The target is a GLPGLI family protein from Flavobacteriaceae.

Target sequence: MKSVFFPLLLFISTSIAAQINKGAFDDYIYFINQNRPTYEGVEGTPYLSESFTPAMIDNFKDVVYIKFNAFADNIEFKKPDDDVAILSMEKDYRFKLLDGQNTQYEIHDYINAKGATKRTFFKKIGGGEDFTLFLKHNVKYTPKKMATSGFEQNQPAKFTKIRDTYYIGQPKEDYTNLVAIPSRKKEISTFFDKKSKTMLQFIKKEKLKLDNEDDLVKIFKFYWSED

Starting nanobody binder, numbered sequentially along the chain: QVQLQESGGGLVQAGGSLRLSCAVSGSIFYPYIFGWYRQAPGKQREFVASIIGDDRTNYRDSVKGRFTISRDNAKNTVYLQMNSLKPEDTAVYYCNAQPLLLPKDAESYRYWGQGTQVTVSS

Predicted starting complex, target first:
């Protein structure tokens, strides 16, 4: 006689500590009940918006209210009881903001500048059949600085929004790892490997800018062309 | 162009350890997938390990738990730590690089080192 209790007991014993902080809404919106960081005494903000934004998450039936934290690389959401939780990053959630602009965000793995694989949210920009261009928002935290001489004043801790960075994903690779686009012309030419001469000639001839979204789309459409 | 140079091969007793190195020159690491392959005499070249970034790894089943791939971006070097070596691990070991963003002519973008011999005696 098979006992259903053996599997349940194993799940209970192995997941007791994990389930203290975890939950799910309608078995689709998975979250972590964790103390939110407070940023008291810190200048600036880590959030893309200081207010919760209504969004559709994939095909989920209800509007969800979310807040993107670009420093912690997480997403806060408002539960039905008005408590705030942190959305689990384990699912590949896609967001359509109800902002009149149809702004879209997606959760993806990426390789950061230090070569580590990380996972965060990205603004979806667009692309072509062979690629999608994404934008990562960046926020720098500067700790409180105490004066070290009589000629300085104490500086409060501060969040500073710094330049966004562009990433590329490949639909045919199911976006498994987004890759940073270098911002310097020298670095972007080595990015193209054997195509570097042709790509630099194209960029120069068409007077394309590496900090312009439409121009980046043109550059990468040309990269995947037959030329 | 990416150029790859292996080192660290040699003769070792069964149960011993070796660390292979792959020096990467020409281009920076980015955005490549790095891997190790091996070929014994009279056999086809076979996959051993791969790494994306600095921590996303994959291994041939027969080497899991014994071999570890890693990279040091500051030294532009990929490593294969081989422990608990067996005579069947005897082969020429090749470093491989492949772009993470695959162009339509992907085969012309697979780069190989010259190989380093690993011999495991019983």

Nothing here is measured experimentally: all structures and effects on binding are computed predictions.

## Design 1: G53M and K104I

In the starting binder, the first parent sequence, Gly53 of CDR2 grazes target Ile111 and Gly115, while Lys104 of CDR3 lightly contacts target Asp130 and Trp224. Substituting both is predicted to be very harmful, and neither is kept. The complex cannot be modelled reliably. Methionine may crowd the space around position 53, or the loss of lysine may matter, but the effects cannot be separated.

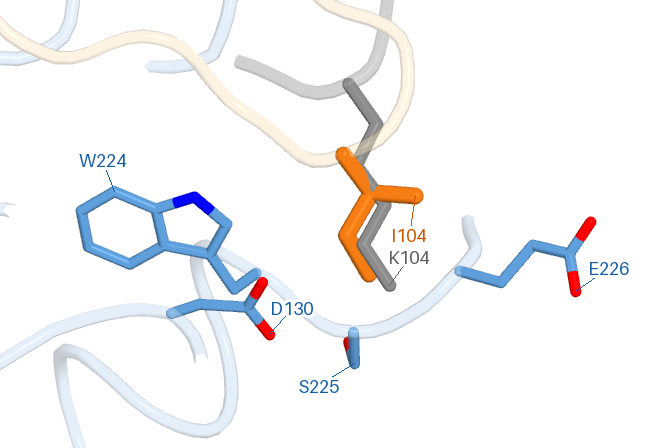
K104I near target Asp130 and Trp224, with the old side chain gray, the new one orange and target residues blue. Each close-up shows one of several predicted models, with close polar atoms joined by dashes; the description keeps to bonds found in a majority of the models.

## Design 2: Y30W and L100Y

Binder Tyr30, in CDR1, hydrogen-bonds to the backbone of target Ala180 and rests against Pro182 and Phe191. In CDR3, Leu100 contacts target Val179 and forms a backbone hydrogen bond with Gln170. Predicted binding is improved, and this design becomes the parent sequence.

Trp30 lies against target Val179 and Pro182, and Tyr100 retains the Val179 contact, although both hydrogen bonds disappear. Binder Leu101 leaves Val179 and gains target Phe220 and Tyr223. Better hydrophobic packing may explain the gain, which cannot be assigned to either substitution alone.

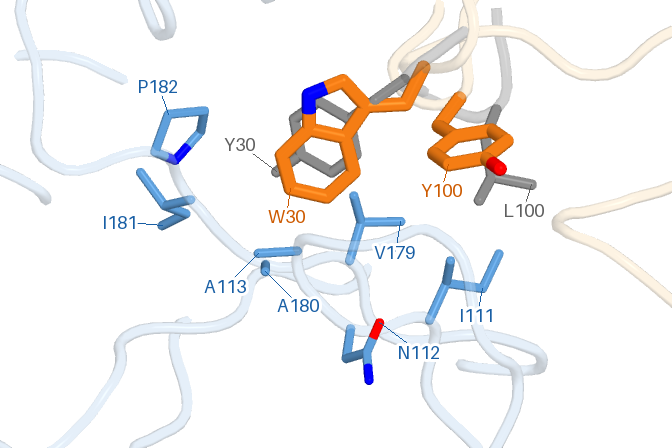
Y30W and L100Y beside target Ile111, Val179 and Pro182.

## Design 3: W30Y and K104R

In the parent sequence, Trp30 covers target Val179 and Pro182, and Lys104 lies against target Trp224, hydrogen-bonding to its backbone. With both substituted, predicted binding is essentially unchanged, so the parent sequence stays. Tyr30 shifts to target Gly115, while Arg104 keeps the Trp224 contacts, reaches Asp227 and forms a salt bridge with Asp130. The two changes could each be neutral or could offset one another.

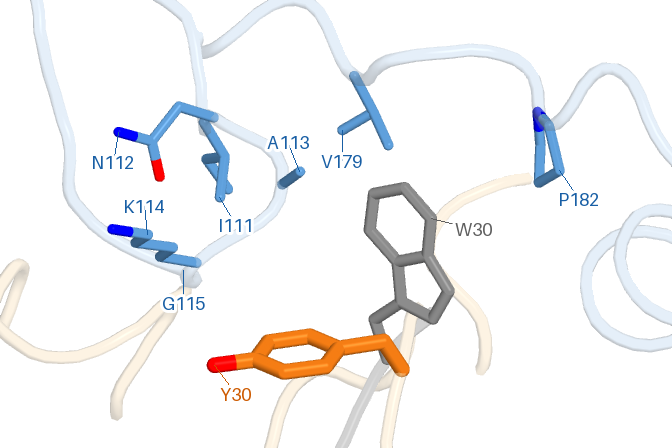
W30Y near target Gly115, Val179 and Pro182.

## Design 4: K104R

Here the only substitution is at binder Lys104, which touches target Trp224. It is predicted to be harmless, without benefit, and is not retained. Arginine again pairs with target Asp130 and contacts Asp227, but also approaches the positively charged Lys172, which may cancel the gain. This result suggests that W30Y also has little effect in this parent sequence.

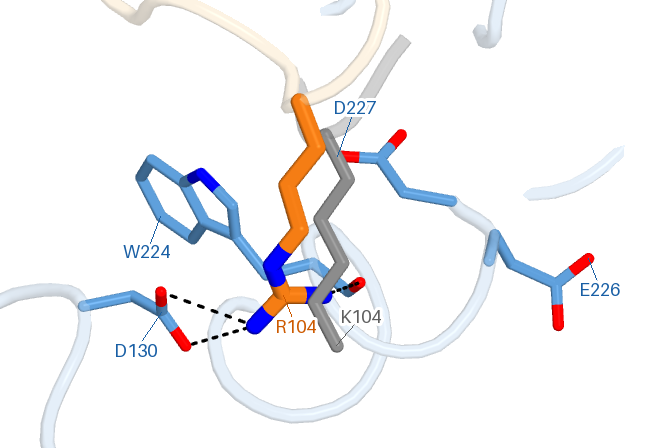
K104R among target Asp130, Trp224 and Asp227.

## Design 5: D54V

Binder Asp54, in CDR2, sits against target Gly115, and their backbones are hydrogen-bonded. The valine design scores level with the parent sequence and is set aside. Val54 preserves both interactions and adds target Ala116. Because the hydrogen bond uses main-chain atoms, the carboxylate is probably dispensable.

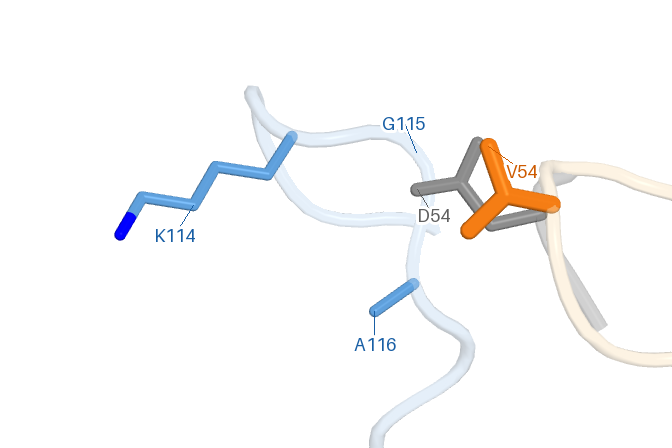
D54V beside target Gly115 and Ala116.

## Design 6: P31L and L102I

Binder Pro31, in CDR1, contacts target Phe191, and the backbone of Leu102, in CDR3, hydrogen-bonds to target Gln170 and Trp224. The pair is expected to leave affinity about the same, and neither is carried forward. Leu31 adds target Thr190, and Ile102 keeps its backbone bonds while touching Glu173. Losses elsewhere, including the contact between binder Ile52 and target Ile111, may balance these additions.

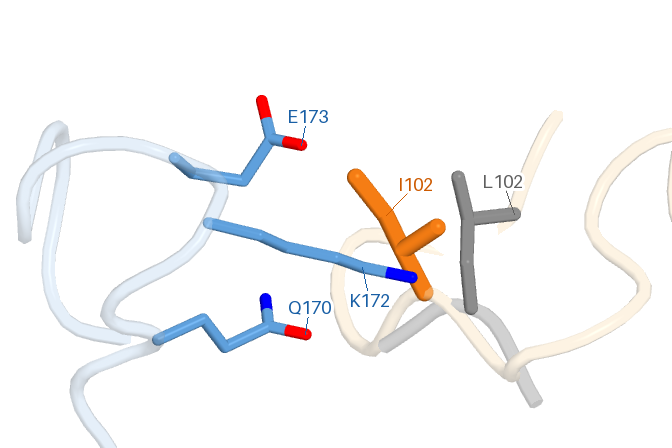
L102I near target Gln170, Lys172 and Glu173.

## Design 7: Y100F

This substitution removes the hydroxyl from binder Tyr100, which rests on target Val179. Predicted binding is unchanged, and tyrosine stays. Phe100 contacts target Ile111 as well as Val179 and makes a backbone hydrogen bond to Gln170. The ring appears sufficient for this nonpolar patch.

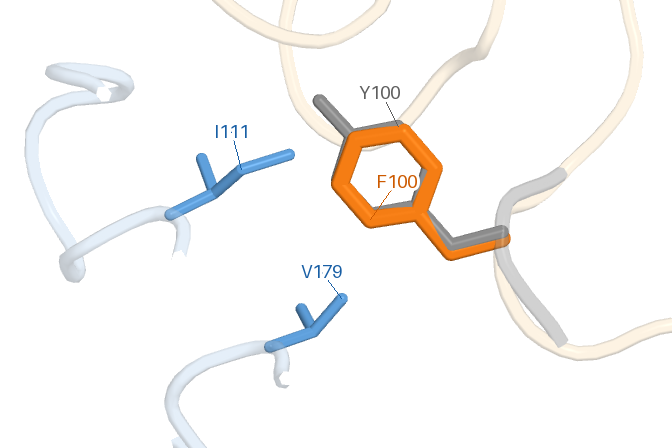
Y100F against target Ile111 and Val179.

## Design 8: D54Y

An aromatic ring replaces binder Asp54, the backbone partner of target Gly115. The design is predicted to bind about as well as the parent sequence, which is retained. Tyr54 keeps the backbone bond and extends to target Lys114, so the site seems to have room for bulk without rewarding it.

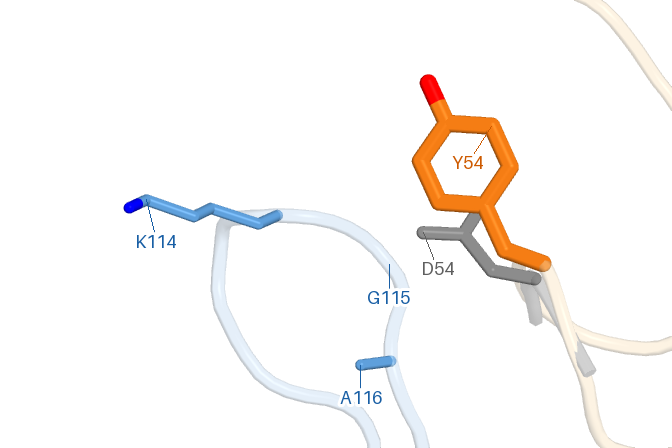
D54Y beside target Lys114 and Gly115.

## Design 9: P31M and Y111W

Binder Pro31 touches target Phe191, while Tyr111, in CDR3, hydrogen-bonds to target Asp193 and lies against it and Lys194. Enlarging both is predicted to be neutral, and neither substitution is kept. Met31 spreads across target Pro182, Glu187, Thr190 and Phe191, and Trp111 reproduces the tyrosine's contacts. Binder Ile52 again loses target Ile111, which may help offset the broader CDR1 contact.

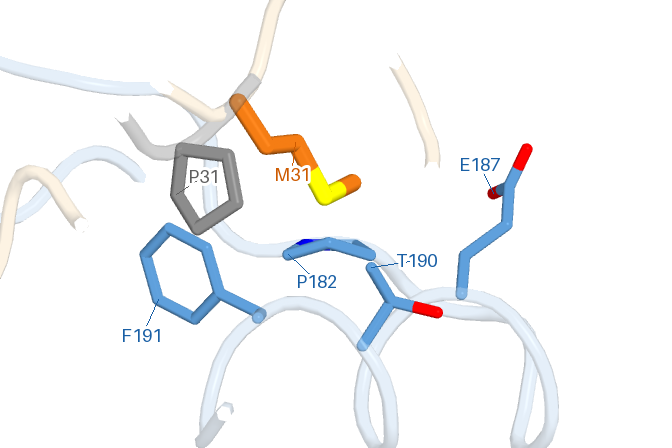
P31M among target Pro182, Glu187, Thr190 and Phe191.

## Design 10: D54E

Binder Asp54, next to target Gly115, is lengthened while keeping its charge. Predicted binding hardly moves, and aspartate remains. Glu54 makes the same contacts. Together with the valine and tyrosine results, this suggests that position 54 acts mainly through its backbone.

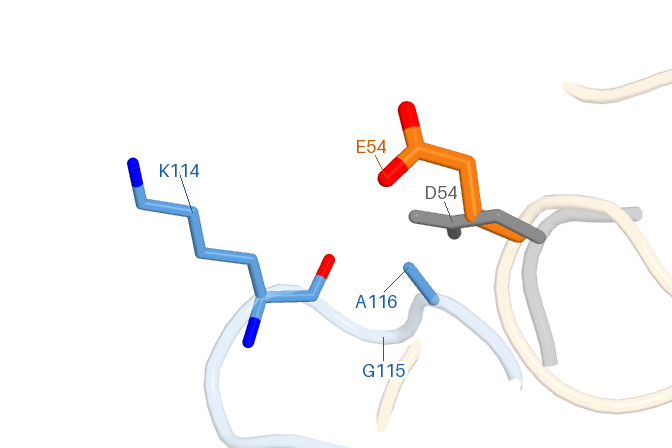
D54E near target Lys114, Gly115 and Ala116.

## Design 11: Y111H

Histidine replaces binder Tyr111, which contacts target Asp193 and Lys194. The substitution is predicted to be helpful and enters the parent sequence. His111 keeps the hydrogen bond and packing with Asp193 but leaves Lys194. A compact polar ring may suit the carboxylate better than tyrosine or tryptophan does. Binder Ile28 also gains target Glu187, but it does so in design 9 too, so the contacts do not fully explain the improvement.

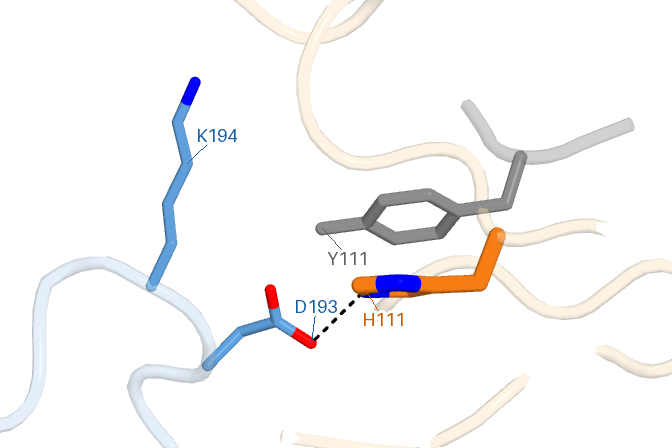
Y111H beside target Asp193 and Lys194.

## Design 12: P31L and Y109F

Binder Pro31 rests on target Phe191, and Tyr109, in CDR3, lies along target Asp193, Lys194 and Lys195. These substitutions together are expected to enhance affinity, and both join the parent sequence.

Phe109 keeps the same partners, while Leu31 moves to target Glu187 and Thr190. Binder Trp30 leaves target Ala180 and Pro182 and gains Lys114, and binder Tyr32 picks up target Thr190. Replacing the rigid proline may let CDR1 settle more favorably. However, P31L gives no predicted gain alongside L102I in design 6, and neither substitution is tested alone.

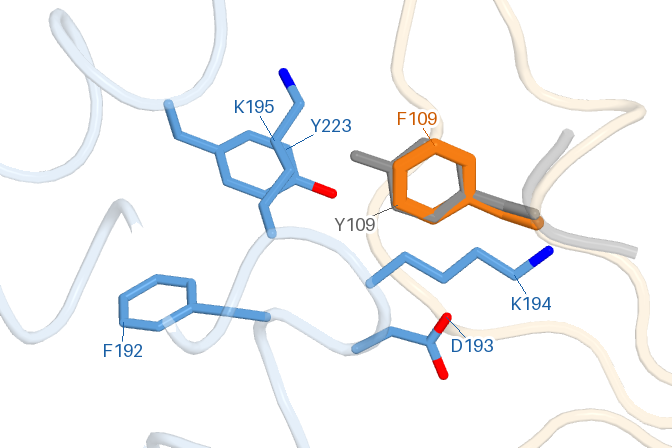
Y109F along target Asp193, Lys194 and Lys195.

## Design 13: W30Y

Binder Trp30 now lies against target Ala113 and Lys114 and hydrogen-bonds to the Ala113 backbone. The tyrosine design is predicted to bind worse, so tryptophan stays. Tyr30 keeps only the packing with Ala113, and binder Leu31 loses target Glu187. The contrast with design 3 suggests that the indole becomes important once CDR1 holds it against this target loop.

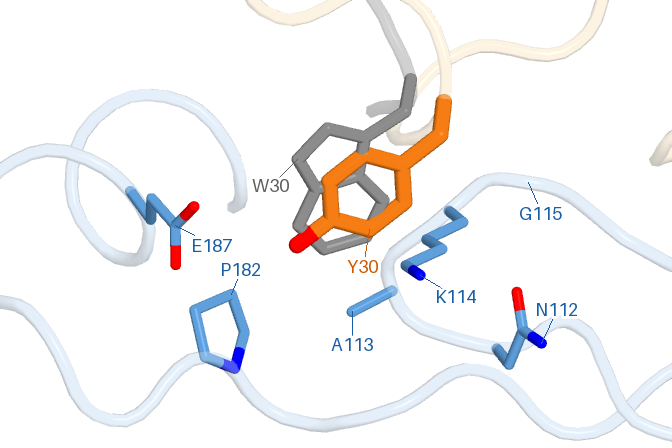
W30Y near target Ala113, Lys114 and Glu187.

## Design 14: G53S and D55S

In CDR2, Gly53 skims target Ile111, Gly115 and Thr117, and Asp55 hydrogen-bonds to Thr117. With serine at both positions, predicted binding is reduced, and the parent sequence is retained. Ser53 hydrogen-bonds to target Asn177, but Ser55 finds no stable partner, and binder Asp54 loses its backbone bond to target Gly115. Either a side chain at position 53 or the missing carboxylate could unsettle the loop.

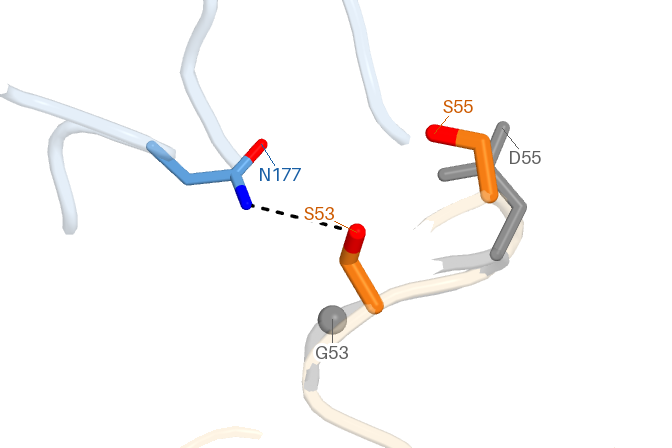
G53S and D55S near target Asn177, with the old binder superimposed on the new pose.

## Final sequence and target preferences

Design 12 is the best overall, carrying Y30W, P31L, L100Y, Y109F and Y111H. It is predicted to bind far better than the starting nanobody, with moderate confidence in the modelled interface.

Final sequence: QVQLQESGGGLVQAGGSLRLSCAVSGSIFWLYIFGWYRQAPGKQREFVASIIGDDRTNYRDSVKGRFTISRDNAKNTVYLQMNSLKPEDTAVYYCNAQPYLLPKDAESFRHWGQGTQVTVSS

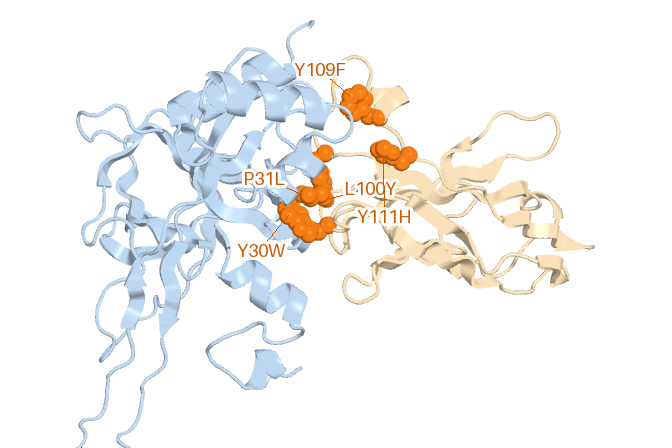
The final complex, with the target pale blue, the binder pale orange and side chains that differ from the start as orange spheres.

In CDR3, the predictions favor an aromatic ring at position 100 over target Ile111 and Val179, and a compact hydrogen-bonding histidine at 111 beside target Asp193. Binder Phe109 lies along target Asp193 to Lys195. Leu101, never substituted, occupies the hydrophobic patch of target Ile168, Phe191, Phe220, Tyr223 and Trp224, and the backbone of Leu102 bonds to target Gln170 and Trp224.

In CDR1, they favor tryptophan at 30 against target Ala113 and Lys114, accompanied by leucine at 31 against the helix bearing Glu187 and Thr190. In CDR2, position 54 accepts varied side chains while its backbone pairs with target Gly115, Asp55 bonds to target Thr117, and the untested Arg56 forms a salt bridge with target Asp109.

The predictions argue against tyrosine at 30 in the final sequence and against both pairs that replace Gly53, although the glycine's role is never isolated. Extra contacts alone, such as the Arg104 salt bridge, bring no predicted gain.